Side-chain swaps in a minibinder against bacterial HPr

The target is HPr, a small bacterial phosphocarrier protein that relays a phosphoryl group during sugar uptake. Its binding site here is a patch of helix surface together with the neighbouring loops.

Target sequence: MIRKTIVIVNTLGMHARPATMIVKAATKYRSDFRLIKGDTEINGKSIMGVMTLAAEFGSELELVADGVDEEFLINEISELFASKFGEE

Starting binder, a helical design of 90 residues: HLTKEERKRIERERAAKEVLDDIGLSIEIVENGFSSKNPMAQRLIEKLREEARRVVEMADNKATEAELEAYFLEITVDFKKALLAILAAQ

Here is the predicted structure of the unmutated complex.
């Protein structure tokens, strides 16, 4: 199980395009994937979960992956956040 | 070499396209997540379509990139709230 804290650095935060990118990336992996903000935990492979998470610019999120490919999952998701989902 | 006016137009058109593409994805999320007979889901889709028309109008009236981004944030907040309301009604 890997836990990693990231900060949302794309100005517009979690809207439909980043949420779709996260879910598409995460569903390639066998590991369980969760997103945590404060006391709220959602399934990171669920578009409804990711869309409803209150994840604005500057928010801290905890990424949690647990499974055989957990490191690859965390790395790919981390890269999406770091690259601002290709946004400016 | 682009003039200042040409650069502003390109940035406005790109910003508007990003908003419209995101609205399209939001409509897909609702269509795939709820029955076509769900009246709350249908009202949300209609609202998203009205917001898309407003984005086109803003771009046609030479809204700034900042104005388009501010409206986009408002759309996103309203969409999340509406999704939560539909999910709570189920």
């Amino acid at each position: 199980m890997i836990r990693k804290t990231i900060v949302i650095v794309n100005t517009l935060g979690m809207h439909a395009r980043p949420a779709t990118m996260i879910v598409k990336a995460a569903t390639k992996y066998r590991s369980d994937f969760r997103l945590i903000k404060g006391d709220t935990e959602i399934n990171g492979k669920s578009i409804m979960g990711v869309m409803t998470l209150a994840a604005e610019f500057g928010s801290e999120l905890e990424l949690v992956a647990d499974g055989v490919d957990e490191e690859f999952l965390i790395n790919e998701i981390s890269e999406l956040f770091a690259s601002k989902f290709g946004e400016e | 070499h682009l003039t200042k006016e040409e650069r502003k137009r390109i940035e406005r058109e790109r910003a508007a396209k990003e908003v419209l593409d995101d609205i399209g994805l939001s409509i897909e999320i609702v269509e795939n997540g709820f029955s076509s007979k769900n009246p709350m889901a249908q009202r949300l889709i209609e609202k998203l379509r009205e917001e898309a028309r407003r984005v086109v109008e803003m771009a046609d009236n030479k809204a700034t990139e900042a104005e388009l981004e501010a409206y986009f944030l408002e759309i996103t907040v309203d969409f999340k709230k509406a999704l939560l309301a539909i999910l709570a009604a189920q």

HPr's helices contribute Ala16, Arg17, Ile47, Met48, Met51 and Thr52 to the site. Its loops add Leu12, Met14, His15, Leu53, Ala54, Ala55, Glu56 and Glu88. All structures and binding changes described here are computed by a model, not measured. Each mutant is made from, and compared with, the best design so far, called the template.

1. Q: Does p.Phe79Tyr with p.Lys80Tyr reduce binding to the target? A: Yes, predicted binding falls sharply. In the template, both residues sit on helix 3 against HPr's Met51, and Lys80 also hydrogen-bonds to the backbone of HPr's Met14 and Leu53. The swaps add a hydroxyl to one side chain and replace the other's flexible, amine-tipped arm with a ring. The mutant has no reliable modelled placement, and either swap could be responsible.

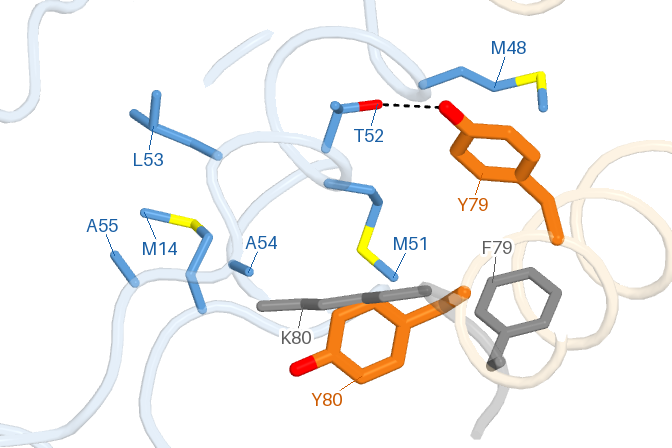
The swaps p.Phe79Tyr and p.Lys80Tyr, with old side chains in gray, new ones in orange, and target residues, including Met14, Met51 and Leu53, in blue. These views use one predicted model apiece and draw its polar contacts as dashes; the text counts only contacts that most of the models share.

2. Q: Does p.Phe34Arg help or hurt? A: It hurts predicted binding badly. Phe34 reaches from a binder loop to rest on HPr's Met48, a favourable pairing of an aromatic ring with a sulfur-containing side chain. With arginine there, no convincing complex emerges. A charged group that prefers water is probably a poor partner for this methionine.

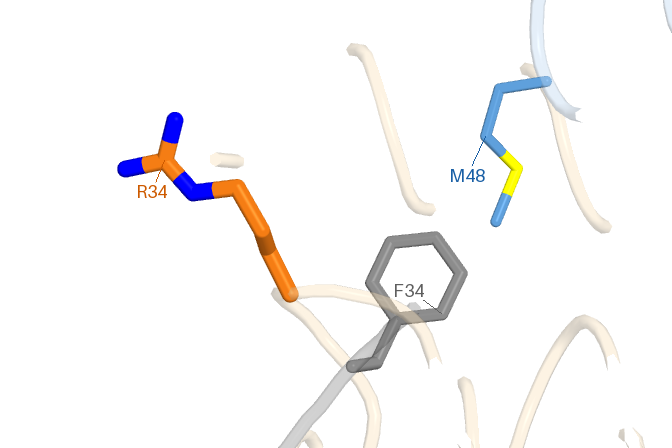
The swap p.Phe34Arg beside target Met48, with the mutant laid onto the template's pose.

3. Q: How is the thermodynamic favourability of binding affected by p.Arg14Leu with p.Leu25Asp? A: It is predicted to go down steeply. On the template's helix 1, Arg14 forms a salt bridge with HPr's Glu88, while Leu25 lies against HPr's Ala16 and Arg17. Leucine cannot make that bridge, and aspartate puts a charge where a nonpolar side chain was packed. The mutant's position on HPr is uncertain, and the two effects cannot be separated.

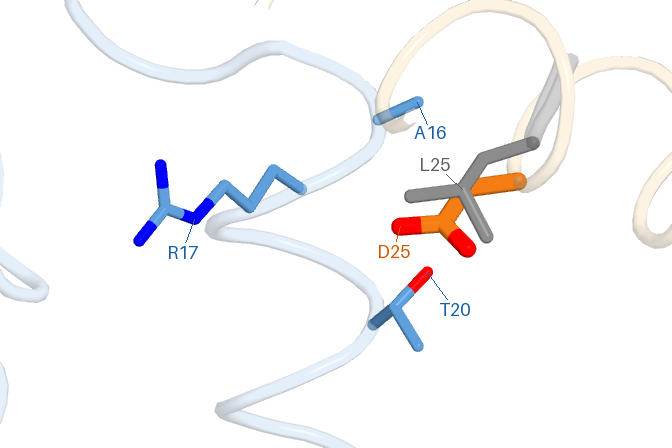
The swap p.Leu25Asp with target Ala16, Arg17 and Thr20.

4. Q: Briefly, what does p.Glu18Met do to binding? A: It has essentially no predicted effect. Glu18, on helix 1, has no steady partner on the target, whereas methionine reaches HPr's Leu12. The nonpolar pairing is chemically reasonable, but a new contact need not bring a net gain. The starting design remains the template.

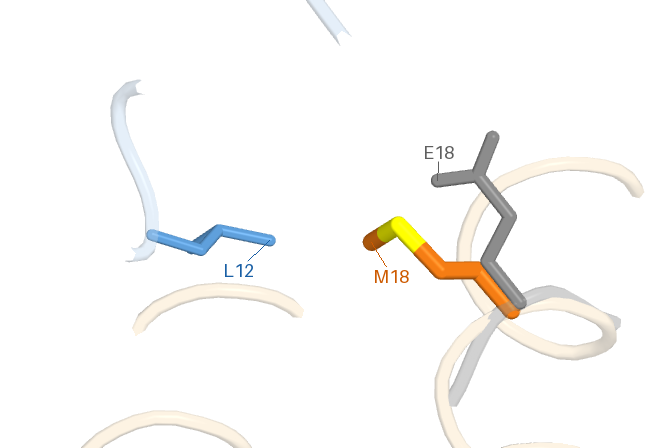
The swap p.Glu18Met with target Leu12.

5. Q: Does p.Glu65Lys reduce binding to the target? A: No, it greatly increases predicted binding. Glu65, on helix 3, makes no lasting contact with HPr, but lysine forms a salt bridge with Glu88 at the end of the target chain. Reversing the charge probably helps by offering that acidic tail a positive partner. This mutant becomes the template.

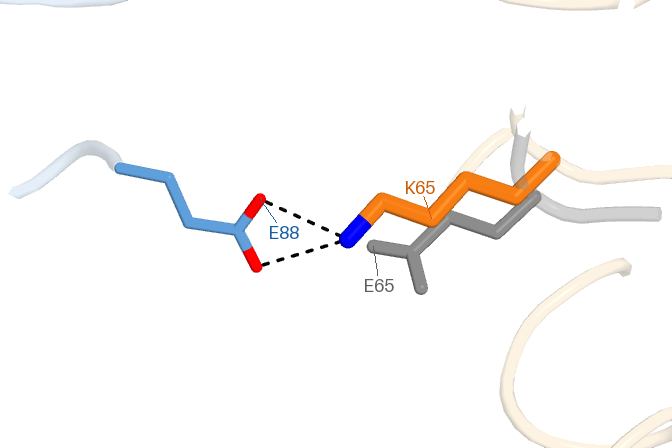
The swap p.Glu65Lys with target Glu88.

6. Q: Does p.Ile29Asn help or hurt? A: It hurts, with a large predicted loss. Ile29, on helix 1, nestles among HPr's Ile47, Met48 and Met51. Asparagine is similar in size but polar, and the mutant finds no dependable binding position. The likely trouble is that this hydrophobic cluster offers an amide little in exchange for the water it would give up.

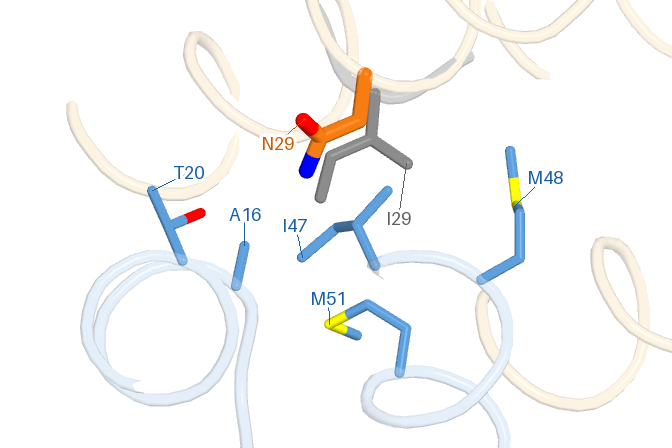
The swap p.Ile29Asn, laid onto the template's pose, with target residues including Ile47, Met48 and Met51.

7. Q: How does p.Lys65Ser affect the thermodynamic favourability of binding? A: Computed favourability drops a long way. Short, neutral serine loses the salt bridge to HPr's Glu88, and the binder's Lys80 also loses its hydrogen bond to the backbone of HPr's Leu53. The binder's Ile29 and Leu83 gain contact with target Ala16 and Met51, respectively, but apparently too little to compensate. The result supports a role for positive charge at position 65.

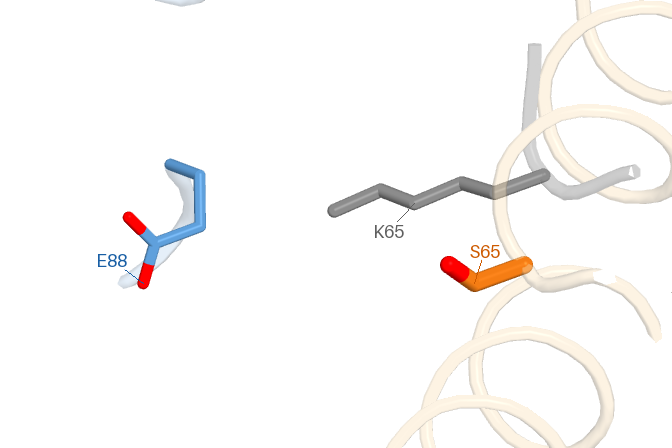
The swap p.Lys65Ser with target Glu88.

8. Q: Briefly, what does p.Glu18Met do to binding in the present template? A: It improves predicted binding. As in mutant 4, a glutamate with no steady contact gives way to a methionine lying against HPr's Leu12. This time the binder carries Lys65, so the swap's value seems to depend on its background, though the contacts do not show why. The template now includes both Met18 and Lys65.

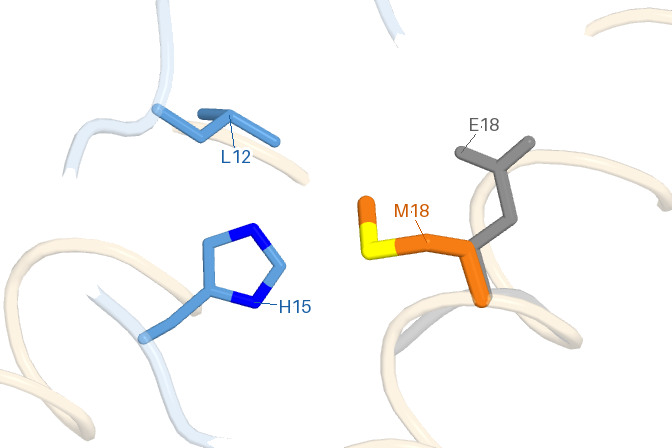
The swap p.Glu18Met with target Leu12 and His15.

9. Q: Does p.Asp22Gln reduce binding to the target? A: Yes, the predicted reduction is large. Asp22, on helix 1, fits against HPr's His15 and Ala16, hydrogen-bonding to His15 and to the backbone of Ala16 and Arg17. A short carboxylate suits the start of a target helix, where backbone NH groups are exposed. Glutamine is longer and neutral, which may be why the mutant cannot be placed with confidence.

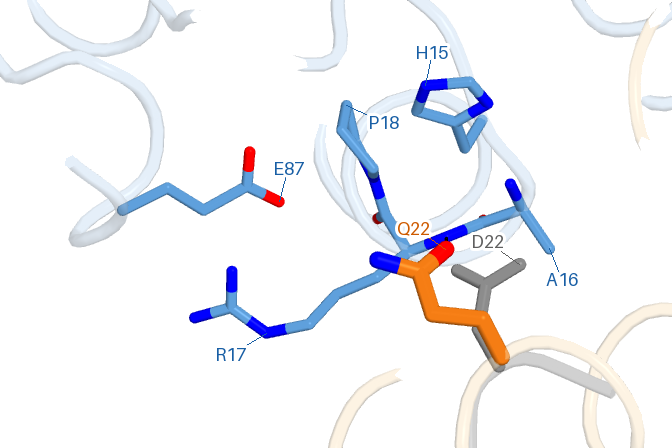
The swap p.Asp22Gln with target residues including His15, Ala16 and Arg17.

10. Q: Does p.Glu69Ile help or hurt? A: Neither, as predicted binding stays about level. Glu69, on helix 3, leans on HPr's Leu12 but also sits near the like charge of HPr's Glu88. Isoleucine removes that charge yet only grazes Leu12. Relief from repulsion and poorer packing may cancel out, and the template keeps Glu69.

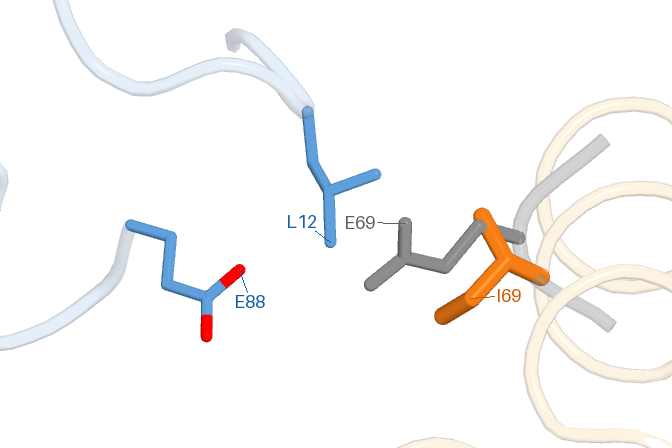
The swap p.Glu69Ile with target Leu12 and Glu88.

11. Q: How is the thermodynamic favourability of binding affected by p.Asp22Asn with p.Leu73Ile? A: It goes down markedly in the prediction. Asn22 keeps hydrogen bonds to HPr's His15 and the Arg17 backbone, but loses the bond to the Ala16 backbone and the snug fit against His15 and Ala16. On helix 3, Ile73 contacts HPr's Leu12 as leucine does. The contacts cast suspicion on position 22, although a double mutant cannot settle the matter.

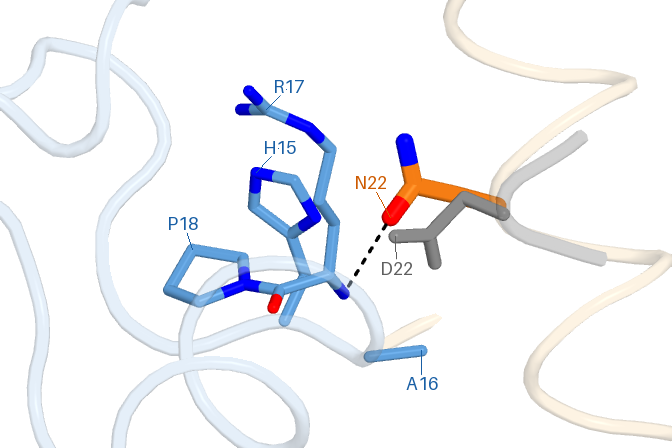
The swap p.Asp22Asn with target His15, Ala16, Arg17 and Pro18.

12. Q: Briefly, what does p.Leu87Val do to binding? A: It impairs predicted binding. Leu87, near the end of helix 3, just brushes HPr's Thr52, and the shorter valine makes no steady contact. So light a touch is a thin explanation for the loss. Valine's weaker preference for helices may also contribute.

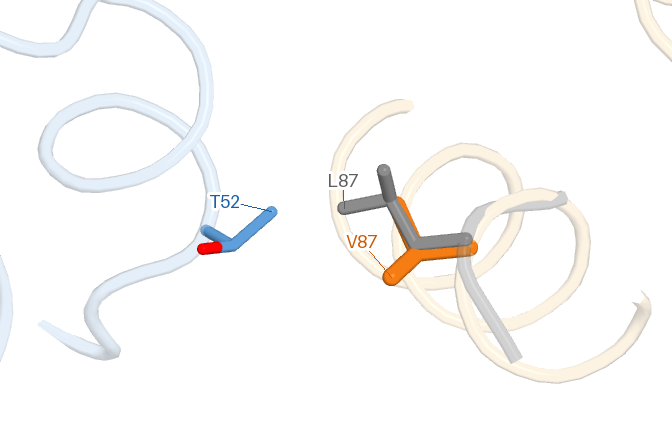
The swap p.Leu87Val with target Thr52.

13. Q: Does p.Phe34Leu reduce binding to the target? A: Yes, modelled binding is much weaker. Leucine still reaches from the binder loop to HPr's Met48, so a lost partner is not the explanation. Taken with the arginine in mutant 2, this suggests that the position needs more than nonpolar character, perhaps the broad, flat face of the ring.

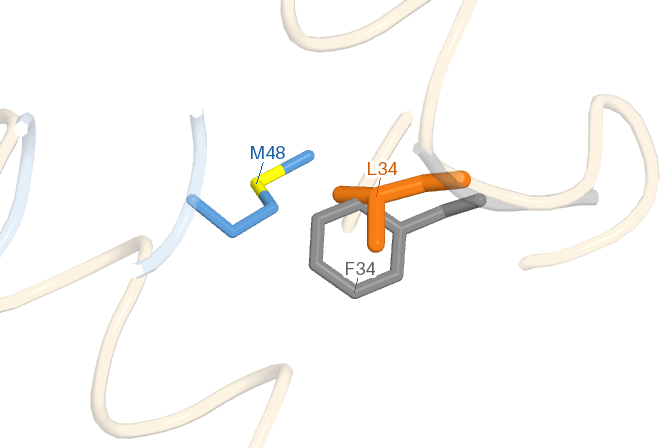
The swap p.Phe34Leu with target Met48.

14. Q: Does p.Asp22Asn on its own help or hurt? A: It hurts predicted binding severely. Asparagine still touches and hydrogen-bonds to HPr's His15 and keeps the bond to the Arg17 backbone, but both its packing and its backbone bond with Ala16 are gone. This swap therefore needs no help from p.Leu73Ile to cause a large loss. Since glutamine also fares poorly, the charged carboxylate appears to be what matters.

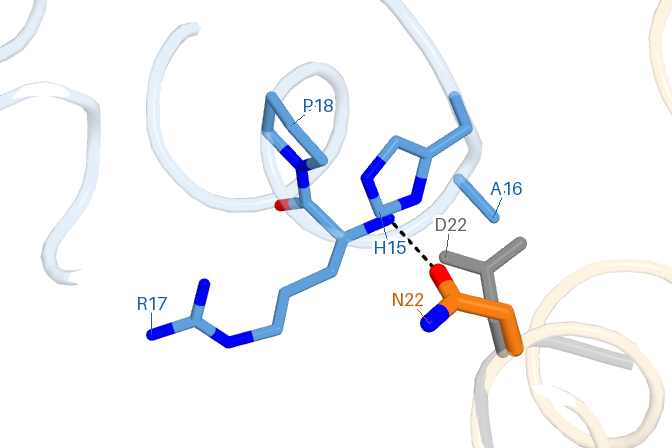
The single swap p.Asp22Asn with target His15, Ala16, Arg17 and Pro18.

15. Q: How do p.Leu25Phe and p.Ile29Tyr together affect the thermodynamic favourability of binding? A: It is computed to fall sharply. These positions lie a turn apart on helix 1, with Leu25 against HPr's Ala16 and Arg17, and Ile29 against its Ile47, Met48 and Met51. With both enlarged to aromatic rings, no trustworthy bound arrangement appears. Crowding is a plausible cause, but neither swap can be blamed individually.

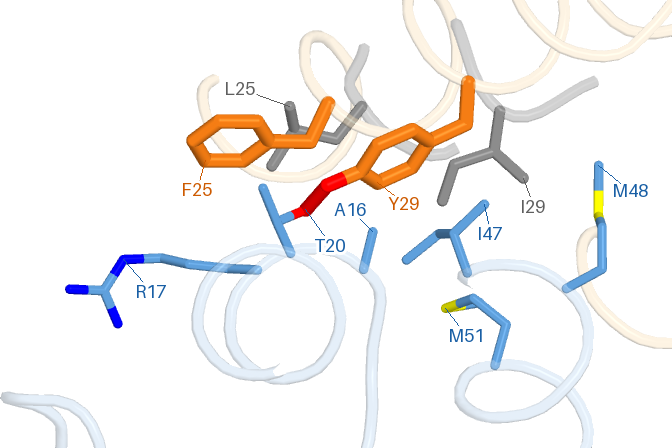
The swaps p.Leu25Phe and p.Ile29Tyr with target residues including Ala16, Arg17, Ile47, Met48 and Met51.

16. Q: Briefly, what does p.Lys65Met do to binding? A: It greatly impairs predicted binding. Methionine has much of lysine's length but no charge, and the salt bridge to HPr's Glu88 disappears. Elsewhere, binder Met18 leaves target Leu12, binder Glu69 is no longer close to Glu88, and binder Leu83 gains contact with target Met51. With glutamate, serine and methionine all well behind lysine, positive charge is the likeliest requirement here.

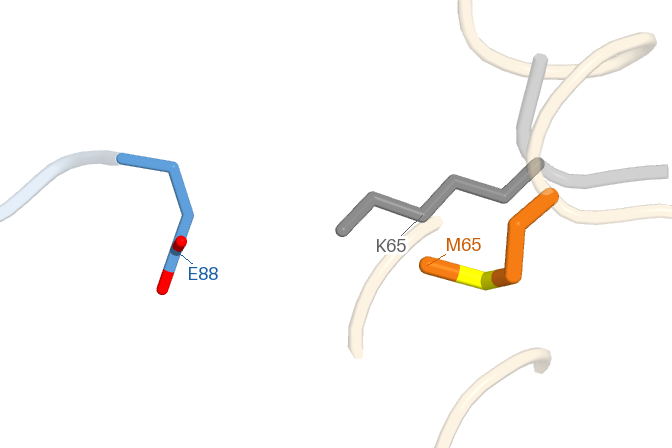
The swap p.Lys65Met with target Glu88.

17. Q: Does p.Ser26Met with p.Val77Arg reduce binding to the target? A: No, it increases predicted binding. On helix 1, Met26 only skims HPr's Ala16, as serine does. On helix 3, Val77 has no steady contact, while arginine lightly touches HPr's Glu56. Binder Leu83 also gains contact with target Met51. Charge attraction or subtly better packing could contribute, but neither swap is tested alone, so the credit stays with the pair. Both enter the template.

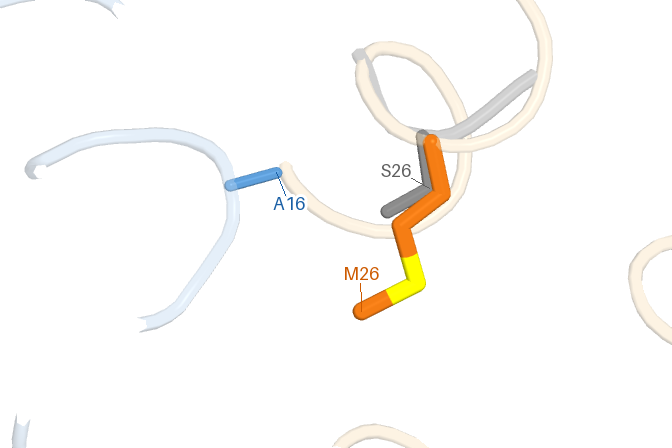
The swap p.Ser26Met with target Ala16.

18. Q: Does p.Leu25Pro help or hurt? A: It hurts predicted binding. Leucine covers HPr's Ala16 and Arg17, whereas proline keeps only a faint contact with Ala16. Binder Leu87 gains contact with target Met48, while binder Leu83 loses target Met51. Proline has less reach and lacks the backbone NH that a helix uses, so it may both thin the packing and distort helix 1.

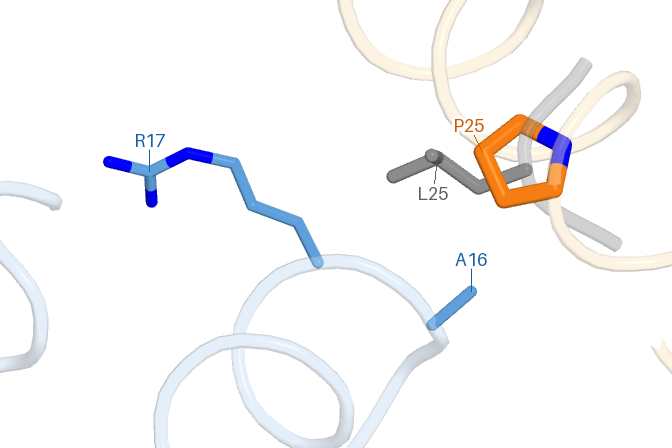
The swap p.Leu25Pro with target Ala16 and Arg17.

19. Q: How is the thermodynamic favourability of binding affected by p.Lys80Glu? A: It is predicted to go far down. Glutamate still lies against HPr's Met51 and also meets Ala54, but the hydrogen bonds to the backbone of Met14 and Leu53 vanish. Binder Leu83 loses its contact with Met51 too. Lysine can donate hydrogen bonds to backbone carbonyls and a carboxylate cannot, which probably explains the loss.

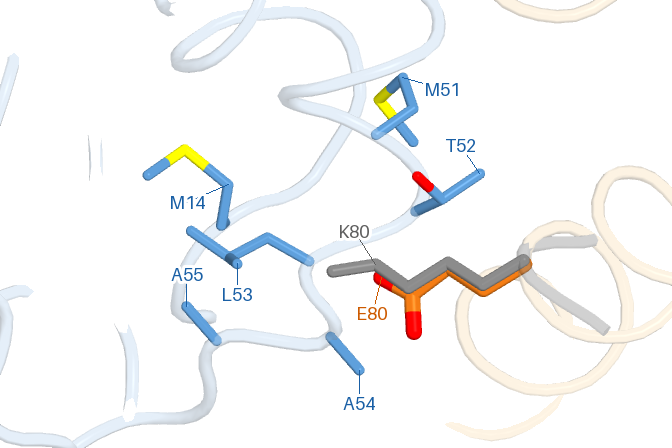
The swap p.Lys80Glu with target residues including Met14, Met51, Leu53 and Ala54.

The best design overall is mutant 17, which carries p.Glu18Met, p.Ser26Met, p.Glu65Lys and p.Val77Arg. Its predicted binding is far better than that of the starting design, and its interface is modelled with confidence.

Final sequence: HLTKEERKRIERERAAKMVLDDIGLMIEIVENGFSSKNPMAQRLIEKLREEARRVVEMADNKATKAELEAYFLEITRDFKKALLAILAAQ

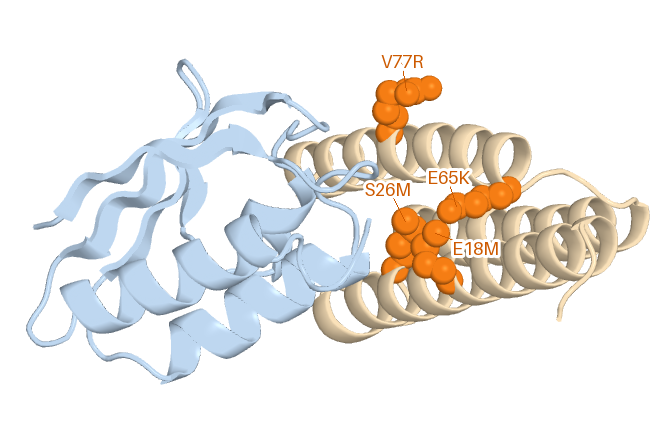
The whole final complex, with HPr in pale blue, the binder in pale orange, and side chains that differ from the start as orange spheres.

Against this target, the predictions favour a binder with well-placed charged anchors. Asp22 meets HPr's His15 and the backbone of Ala16 and Arg17, Lys80 bonds to the backbone of HPr's Met14 and Leu53, and Lys65 pairs with HPr's Glu88.

Around these anchors, they favour fitted nonpolar side chains. The binder's Leu25 covers target Ala16 and Arg17, while its Ile29, Phe34, Phe79, Leu83 and Leu84 share the target surface formed by Ile47, Met48, Met51 and Thr52. The binder's Met18, Phe72, Leu73 and Thr76 cover the region of target Leu12 and His15, with Met18 helping only once Lys65 is present. Binder positions 72, 76, 83 and 84 are never varied, so their roles rest on modelled contacts alone. Met26 and Arg77 are favoured as a pair, though both touch HPr only lightly.

The predictions argue against an amide at binder position 22, a neutral or acidic residue at 65, and an acid at 80. They also disfavour proline at 25, a polar side chain at 29, loss of the ring at 34, valine at 87, and aromatic rings at 25 and 29 together. Even swaps that look conservative, such as p.Asp22Asn and p.Phe34Leu, carry a large predicted cost at this site.